# Side-chain preferences of a nanobody against a DUF1508 protein

The target was a DUF1508 domain-containing protein from Flavobacteriales.

Target sequence: MGKFVISKNTNGEFKYEFLNDNEDVILEKSAYKNKAMCLKVIESIKRNAQDDSKFYRKRTTDNECYFNLKSSNGQILGTSKIFEDKATREYAIQLVKIVSPNAPIENYSKKSIKTALKTVI

Starting nanobody, numbered sequentially rather than by an antibody scheme: QVQLVESGGGLVQAGGSLRLSCAASGFTKKKYPLAWFRRAPGKEREFVAAINIANGFAFYTDSVKGRFTISRDHAKNTVSLQMNSLRPEDTAVYYCATPSDKKFSFYWGQGTRVTVSA

Predicted complex (target, then binder):
Amino acid sequence: MGKFVISKNTNGEFKYEFLNDNEDVILEKSAYKNKAMCLKVIESIKRNAQDDSKFYRKRTTDNECYFNLKSSNGQILGTSKIFEDKATREYAIQLVKIVSPNAPIENYSKKSIKTALKTVI
Amino acid sequence: QVQLVESGGGLVQAGGSLRLSCAASGFTKKKYPLAWFRRAPGKEREFVAAINIANGFAFYTDSVKGRFTISRDHAKNTVSLQMNSLRPEDTAVYYCATPSDKKFSFYWGQGTRVTVSA
């Protein structure tokens, strides 16, 4: 399955990430004031991901594939990472649609970041 | 290193069935998605189906729902795609793939050809 992860950066800003089972970041958005705003956006993602028309399939100027997921009023709820081609982008879109409704939400605080980093050292 | 080897392709009449297999090895992680993609002649590659190896959760593109079933065999470390009610538009090279650790790239198999005759 996939999961949502909420974390806080050194500037005190919060972000969420949606990860697949390989822990690749599929979808993210940052610069939230607090954790509650991340939770609210995650709920909006779960609702809007059920509607394919909310996935705006895009390409960079270098012809690279990505997508935005938007709410009904056009607010960007998240932006994806770059994909190899449109097929791998569609895999990620389907993953978000199917998995997000029941995906767990994990919180990585400053303490959790320390624990995760010890696997590197 | 990750290695993916597809098998089971062939020629089949419309309305028929075919079962593809993907033998997977060389993973450093215990949880990973595994997916089938296809490329029809003259077309871009498209997503078909994916499965989570650890729990068997599967999902499909709309055009194959109800006809194709992706499944896993933990003991053999293989993933299968059962394709029923085949149509000429299912004619393609079918690829087994999994996301790599790098920047949304995938490891790809060499592909297995499926031809569905009218």

Every structure and binding outcome described here came from prediction, without experimental measurement.

## The loops facing the target helix

The first design introduced Phe106Leu into the starting nanobody, the initial reference. In CDR3, Phe106 lay against target Thr88 and Tyr91 and made a backbone hydrogen bond to target Glu84. The mutation was predicted to diminish binding greatly. No reliable pose emerged, suggesting that leucine could not replace the broad aromatic surface.

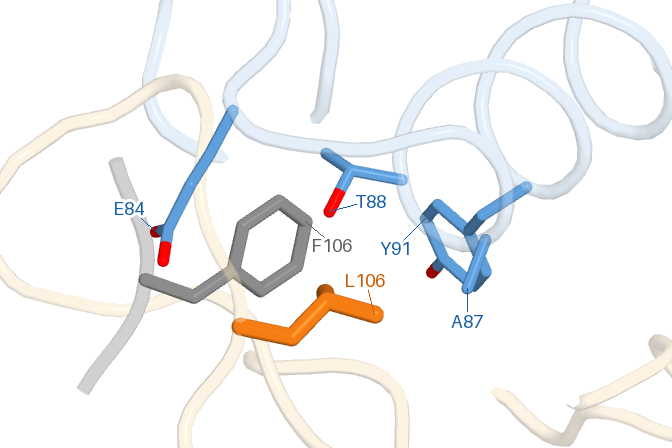
Phe106Leu beside target Glu84, Ala87, Thr88 and Tyr91, with the old side chain gray, the new one orange and target residues blue. The close-ups each come from a single predicted structure, whose polar contacts are dashed; the text goes by what most predictions agree on, which may be fewer bonds.

Phe59Val+Asp101Tyr altered a CDR2 ring spanning target Tyr91, Gln94, Leu95 and Ile98, and a CDR3 aspartate that grazed target Asn22. The calculation disfavored the pair. Val59 reached only Ile98, while Tyr101 brushed target Asn22 and Asp24. Reduced coverage of the helix was a plausible cause, although the mutations were not separated.

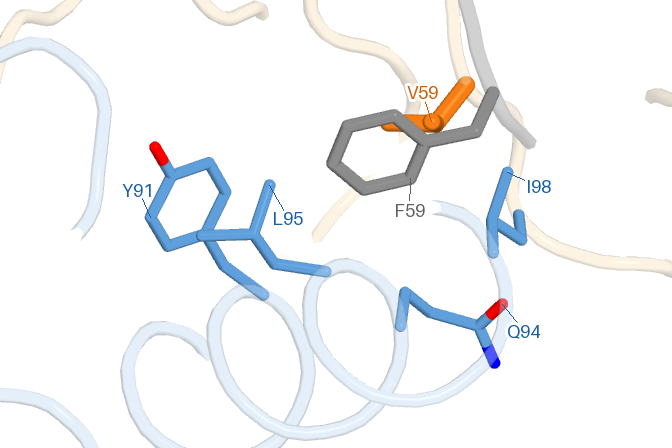
Phe59Val with target Tyr91, Gln94, Leu95 and Ile98.

Pro99Leu replaced a CDR3 proline resting on target Tyr91. Predicted binding was essentially unchanged, and the reference was kept. Leu99 still met Tyr91, but the pose shifted: binder Lys103 gained a salt bridge to target Glu84, while binder Arg45 lost one to target Asp85. Such exchanges may have cancelled out.

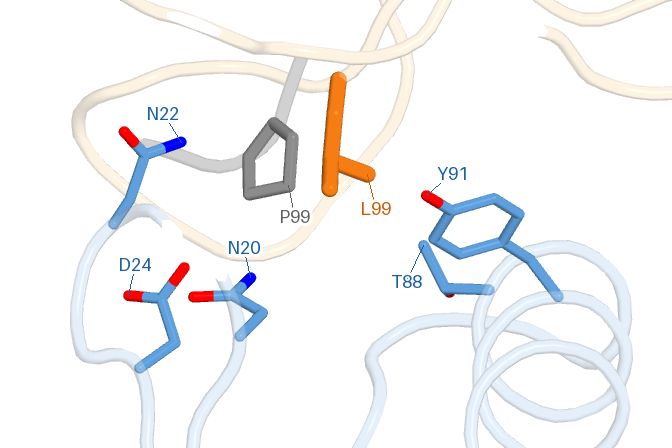
Pro99Leu among target Asn20, Asn22, Asp24, Thr88 and Tyr91.

In Phe59Asn+Ser105Asp, the ring covering target Tyr91, Gln94, Leu95 and Ile98 changed along with a CDR3 serine just within reach of target Glu84. This design was expected to be a much weaker binder and could not be placed confidently. Lost hydrophobic packing, repulsion between Asp105 and Glu84, or both could have been responsible.

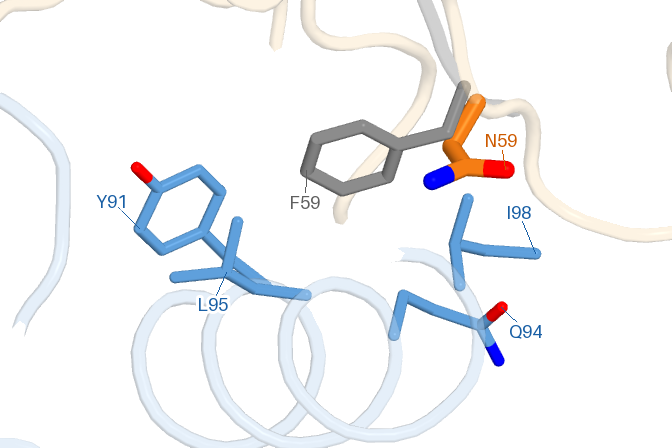
Phe59Asn overlaid on the reference pose, with target Tyr91, Gln94, Leu95 and Ile98.

Lys29Pro+Phe106Leu changed a CDR1 lysine in marginal contact with target Asn22 and the ring on target Thr88 and Tyr91. It was strongly disfavored by the calculation, which found no dependable pose. Phe106Leu alone had behaved similarly, so the proline's effect remained unknown.

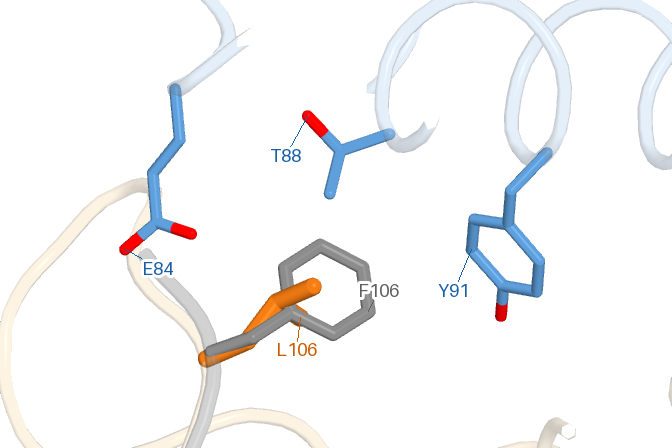
Phe106Leu overlaid on the reference pose, near target Glu84, Thr88 and Tyr91.

Ala50Phe enlarged a CDR2 residue whose methyl group touched target Tyr91. A weaker binder was predicted. Phe50 still contacted Tyr91 but acquired no further partner, possibly because the space there suited only a small side chain.

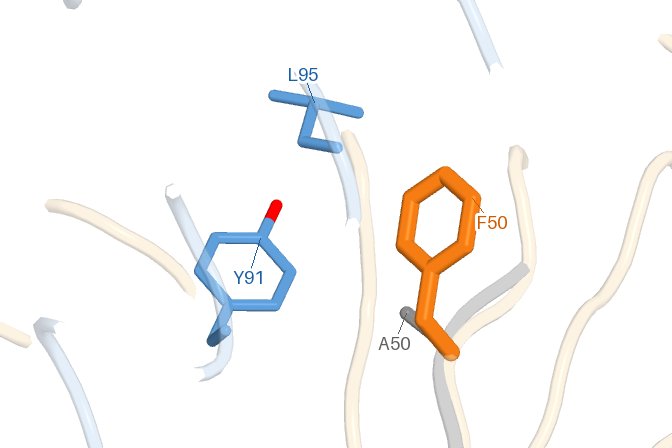
Ala50Phe next to target Tyr91 and Leu95.

## CDR3 along the target's Glu84 loop

Lys103Pro+Phe106Leu replaced a lysine that skimmed target Ile82, together with the phenylalanine contacting target Glu84, Thr88 and Tyr91. The combination was predicted to diminish binding sharply, and its placement was uncertain. Proline can stiffen a loop, but here it evidently did not compensate for removing the ring.

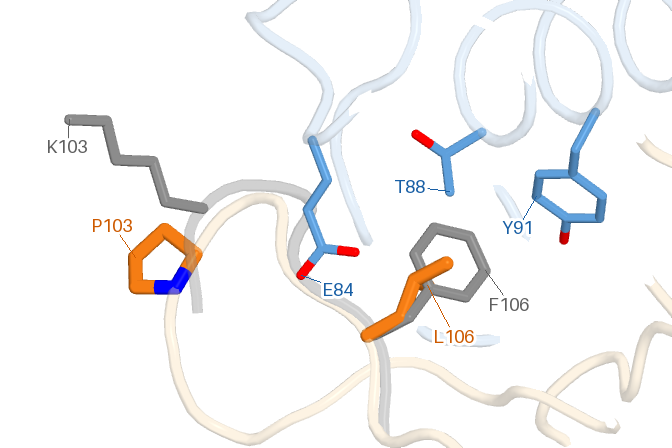
Lys103Pro+Phe106Leu overlaid on the reference pose, with target Glu84, Thr88 and Tyr91.

Ser105Lys changed the serine lying at the edge of target Glu84. It was predicted to boost binding, and this design became the reference. Lys105 also touched Glu84 only lightly, so direct contacts did not explain the gain. Longer-range attraction between the opposite charges was one possibility.

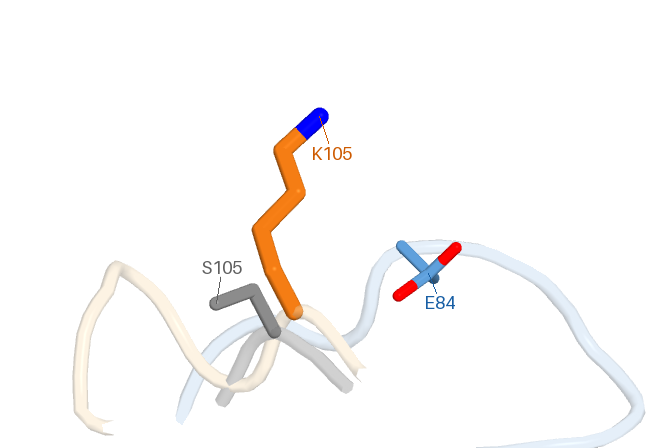
Ser105Lys near target Glu84.

With Lys105 in place, Phe57Arg+Phe106Met replaced a CDR2 ring on target Met1, Ile98 and Val99, and the CDR3 ring on target Thr88 and Tyr91. The calculation heavily disfavored this design and gave no trustworthy pose. Flexible side chains may have packed less well than the rings, though neither mutation could be singled out.

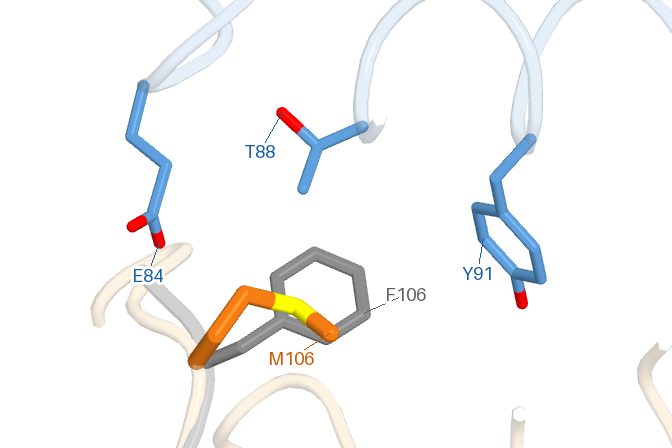
Phe106Met overlaid on the reference pose, beside target Glu84, Thr88 and Tyr91.

## The surroundings of target Tyr91

Pro33Asp substituted a CDR1 proline that sat against target Asn22. Favored by the calculation, it joined Lys105 in a new reference. Asp33 formed a hydrogen bond to target Tyr91, while binder Lys31 gained contact with target Asp21 and binder Pro99 with Tyr91. A carboxylate is a good acceptor for a tyrosine hydroxyl, and these gains apparently outweighed the nearby negative charge of Asp21 and a lost hydrogen bond from binder Lys29 to Asn22.

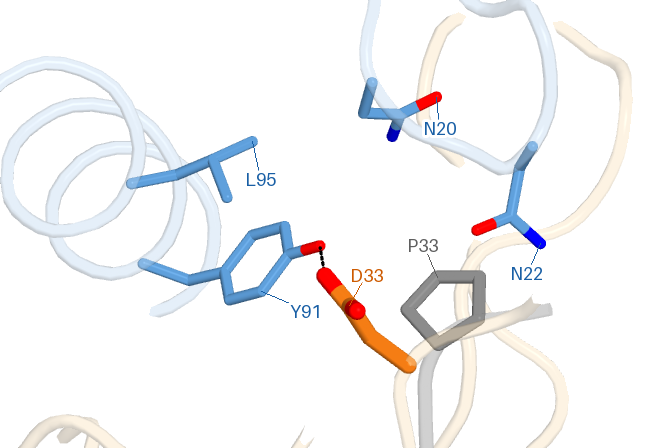
Pro33Asp among target Asn20, Asn22, Tyr91 and Leu95.

Phe106Leu was then applied to this reference, where Phe106 still engaged target Glu84, Thr88 and Tyr91. The result was expected to be a far weaker binder. In a shifted pose, Leu106 met target Ala87 and Thr88, without the Tyr91 contact or the backbone bond to Glu84. Binder Phe104 moved onto Tyr91, seemingly an inadequate substitute.

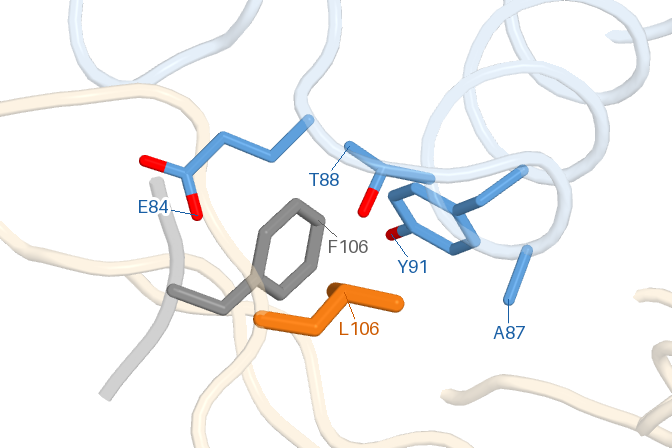
Phe106Leu with target Glu84, Ala87, Thr88 and Tyr91.

Phe106Tyr added a hydroxyl to the same ring against target Thr88 and Tyr91. This mutation was predicted to diminish binding. Tyr106 preserved the original contacts and added packing against target Glu84, although binder Lys29 lost a hydrogen bond to the backbone of target Asn22. The local contacts offered no clear explanation, but partly burying a polar hydroxyl may have been costly.

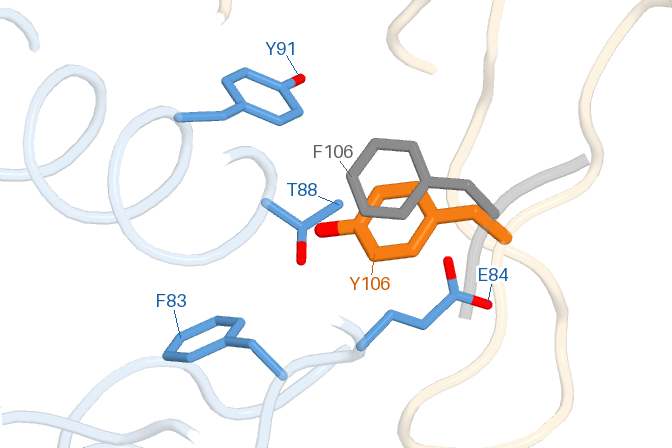
Phe106Tyr beside target Phe83, Glu84, Thr88 and Tyr91.

## Between the target's Asn22 loop and helix

Asp101Asn removed a binder charge that lightly touched target Asp24. The calculation showed no real preference, so Asp101 stayed. Asn101 grazed target Asn22 and Asp24, and binder Thr98 gained a hydrogen bond to Asn22. Position 101 seemed too peripheral for its charge to matter much.

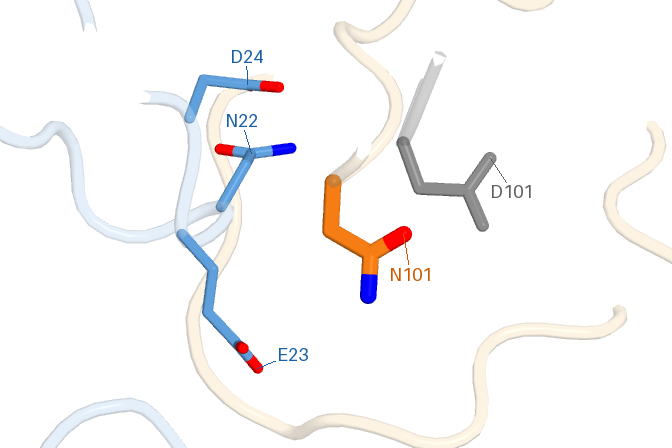
Asp101Asn near target Asn22, Glu23 and Asp24.

Phe57Tyr modified the CDR2 ring that, in this reference, rested on target Met1. Binding was expected to remain about the same, and the mutation was not retained. Tyr57 lay against target Ile98 instead, perhaps trading one hydrophobic contact for a comparable one.

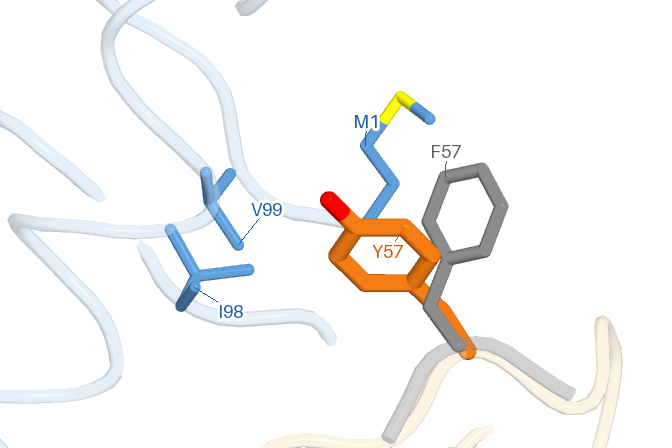
Phe57Tyr with target Met1, Ile98 and Val99.

Tyr32Thr+Pro99Leu involved both CDR1 and CDR3. Tyr32 had brushed target Asp21 and Asn22, while Pro99 contacted target Asn22 and Tyr91 and made a backbone hydrogen bond to Asn22. The pair was predicted to boost binding and was carried into the reference. Thr32 scarcely reached Asn22, Leu99 lay on Tyr91, and binder Phe104 exchanged target Ile82 for Tyr91. Fuller enclosure of that tyrosine might explain the gain. Pro99Leu had been neutral in the starting background and Tyr32Thr was never examined alone, so neither could be credited individually.

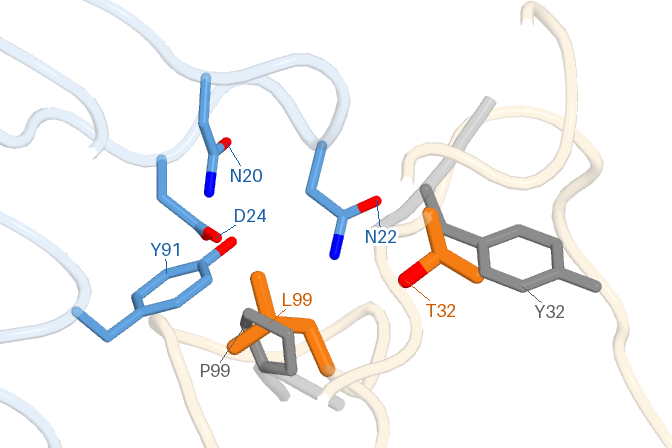
Tyr32Thr+Pro99Leu among target Asn20, Asn22, Asp24 and Tyr91.

In the updated reference, Phe106Leu replaced a ring that still covered target Thr88 and Tyr91. The calculation disfavored it by a wide margin. Leu106 touched target Ala87 and Thr88 but not Tyr91. In the binder framework, Phe37 lost Thr88, and Arg45 lost both Ala87 and its salt bridge to target Asp85, suggesting that the ring helped seat neighboring parts of the interface.

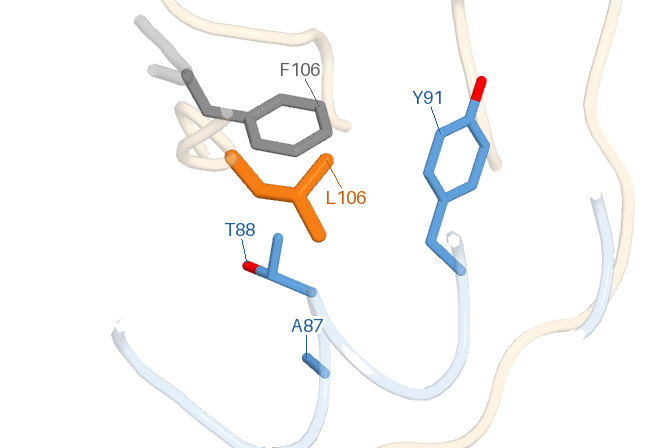
Phe106Leu against target Ala87, Thr88 and Tyr91.

Asn55Thr+Asp101Ser changed a CDR2 asparagine lying on target Met1 and a CDR3 aspartate that now had no consistent target partner. Predicted binding hardly moved, leaving the reference in place. Thr55 only grazed Met1, and Ser101 only grazed target Asn22, consistent with both occupying a tolerant rim.

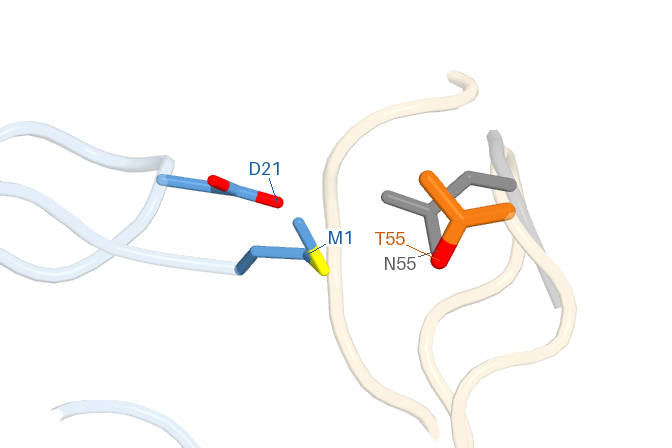
Asn55Thr near target Met1 and Asp21.

Phe57Asn+Phe106Leu replaced one ring on target Ile98 and Val99 and another on target Thr88 and Tyr91. A much weaker binder was expected from the calculation. The pose shifted, with Asn57 touching target Met1 and hydrogen bonding to target Asp21. Leu106 contacted target Ala87 and Thr88, making a backbone hydrogen bond to the latter. The new polar contacts apparently could not offset the lost aromatic packing and the broken salt bridge between binder Arg45 and target Asp85.

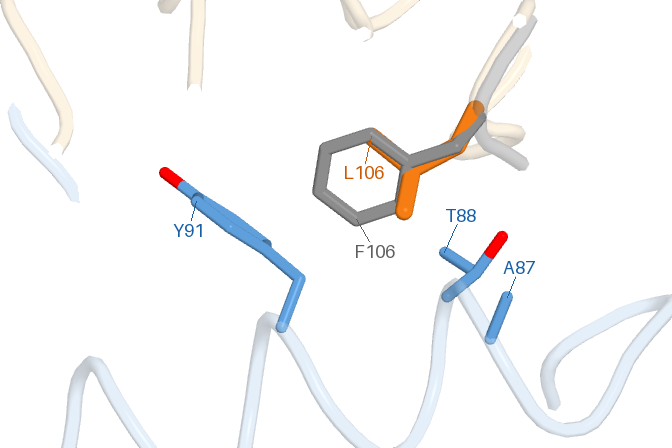
Phe106Leu with target Ala87, Thr88 and Tyr91, the reference binder overlaid on the new pose.

## The interface as a whole

The best design was Tyr32Thr+Pro33Asp+Pro99Leu+Ser105Lys. It had a confidently modelled interface and was expected to be a far stronger binder than the starting nanobody.

Final sequence: QVQLVESGGGLVQAGGSLRLSCAASGFTKKKTDLAWFRRAPGKEREFVAAINIANGFAFYTDSVKGRFTISRDHAKNTVSLQMNSLRPEDTAVYYCATLSDKKFKFYWGQGTRVTVSA

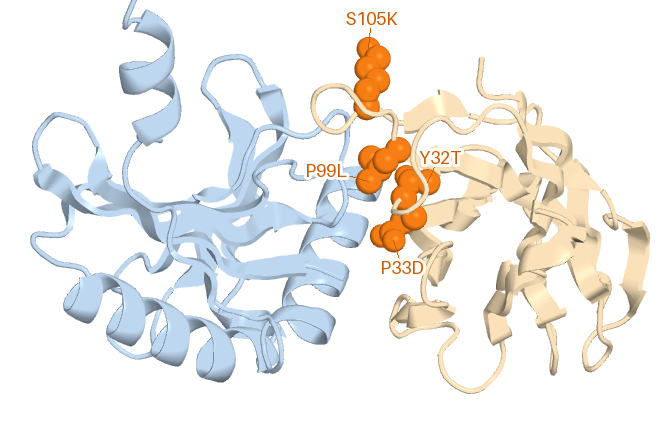
The final complex, with the target pale blue, the binder pale orange and side chains differing from the start as orange spheres.

The predictions favored a binder that surrounded target Tyr91. Binder Phe37, Phe47, Ala50, Phe59, Leu99, Phe104 and Phe106 supplied nonpolar packing, and Asp33 supplied a hydrogen bond. The clearest preference was for phenylalanine at 106. Position 50 suited a small side chain, and paired mutations pointed more tentatively to aromatic rings at 57 and 59. At the edge, lysine at 105 was favored near target Glu84, while binder Glu44 and Arg45, never varied, formed salt bridges with target Lys86 and Asp85, respectively. Binder positions 55 and 101 tolerated small polar replacements.

The calculations argued against leucine at binder position 106 in every background examined, and less severely against tyrosine there or phenylalanine at 50. They also disfavored every design that removed the ring at 57 or 59, although those changes always accompanied another mutation.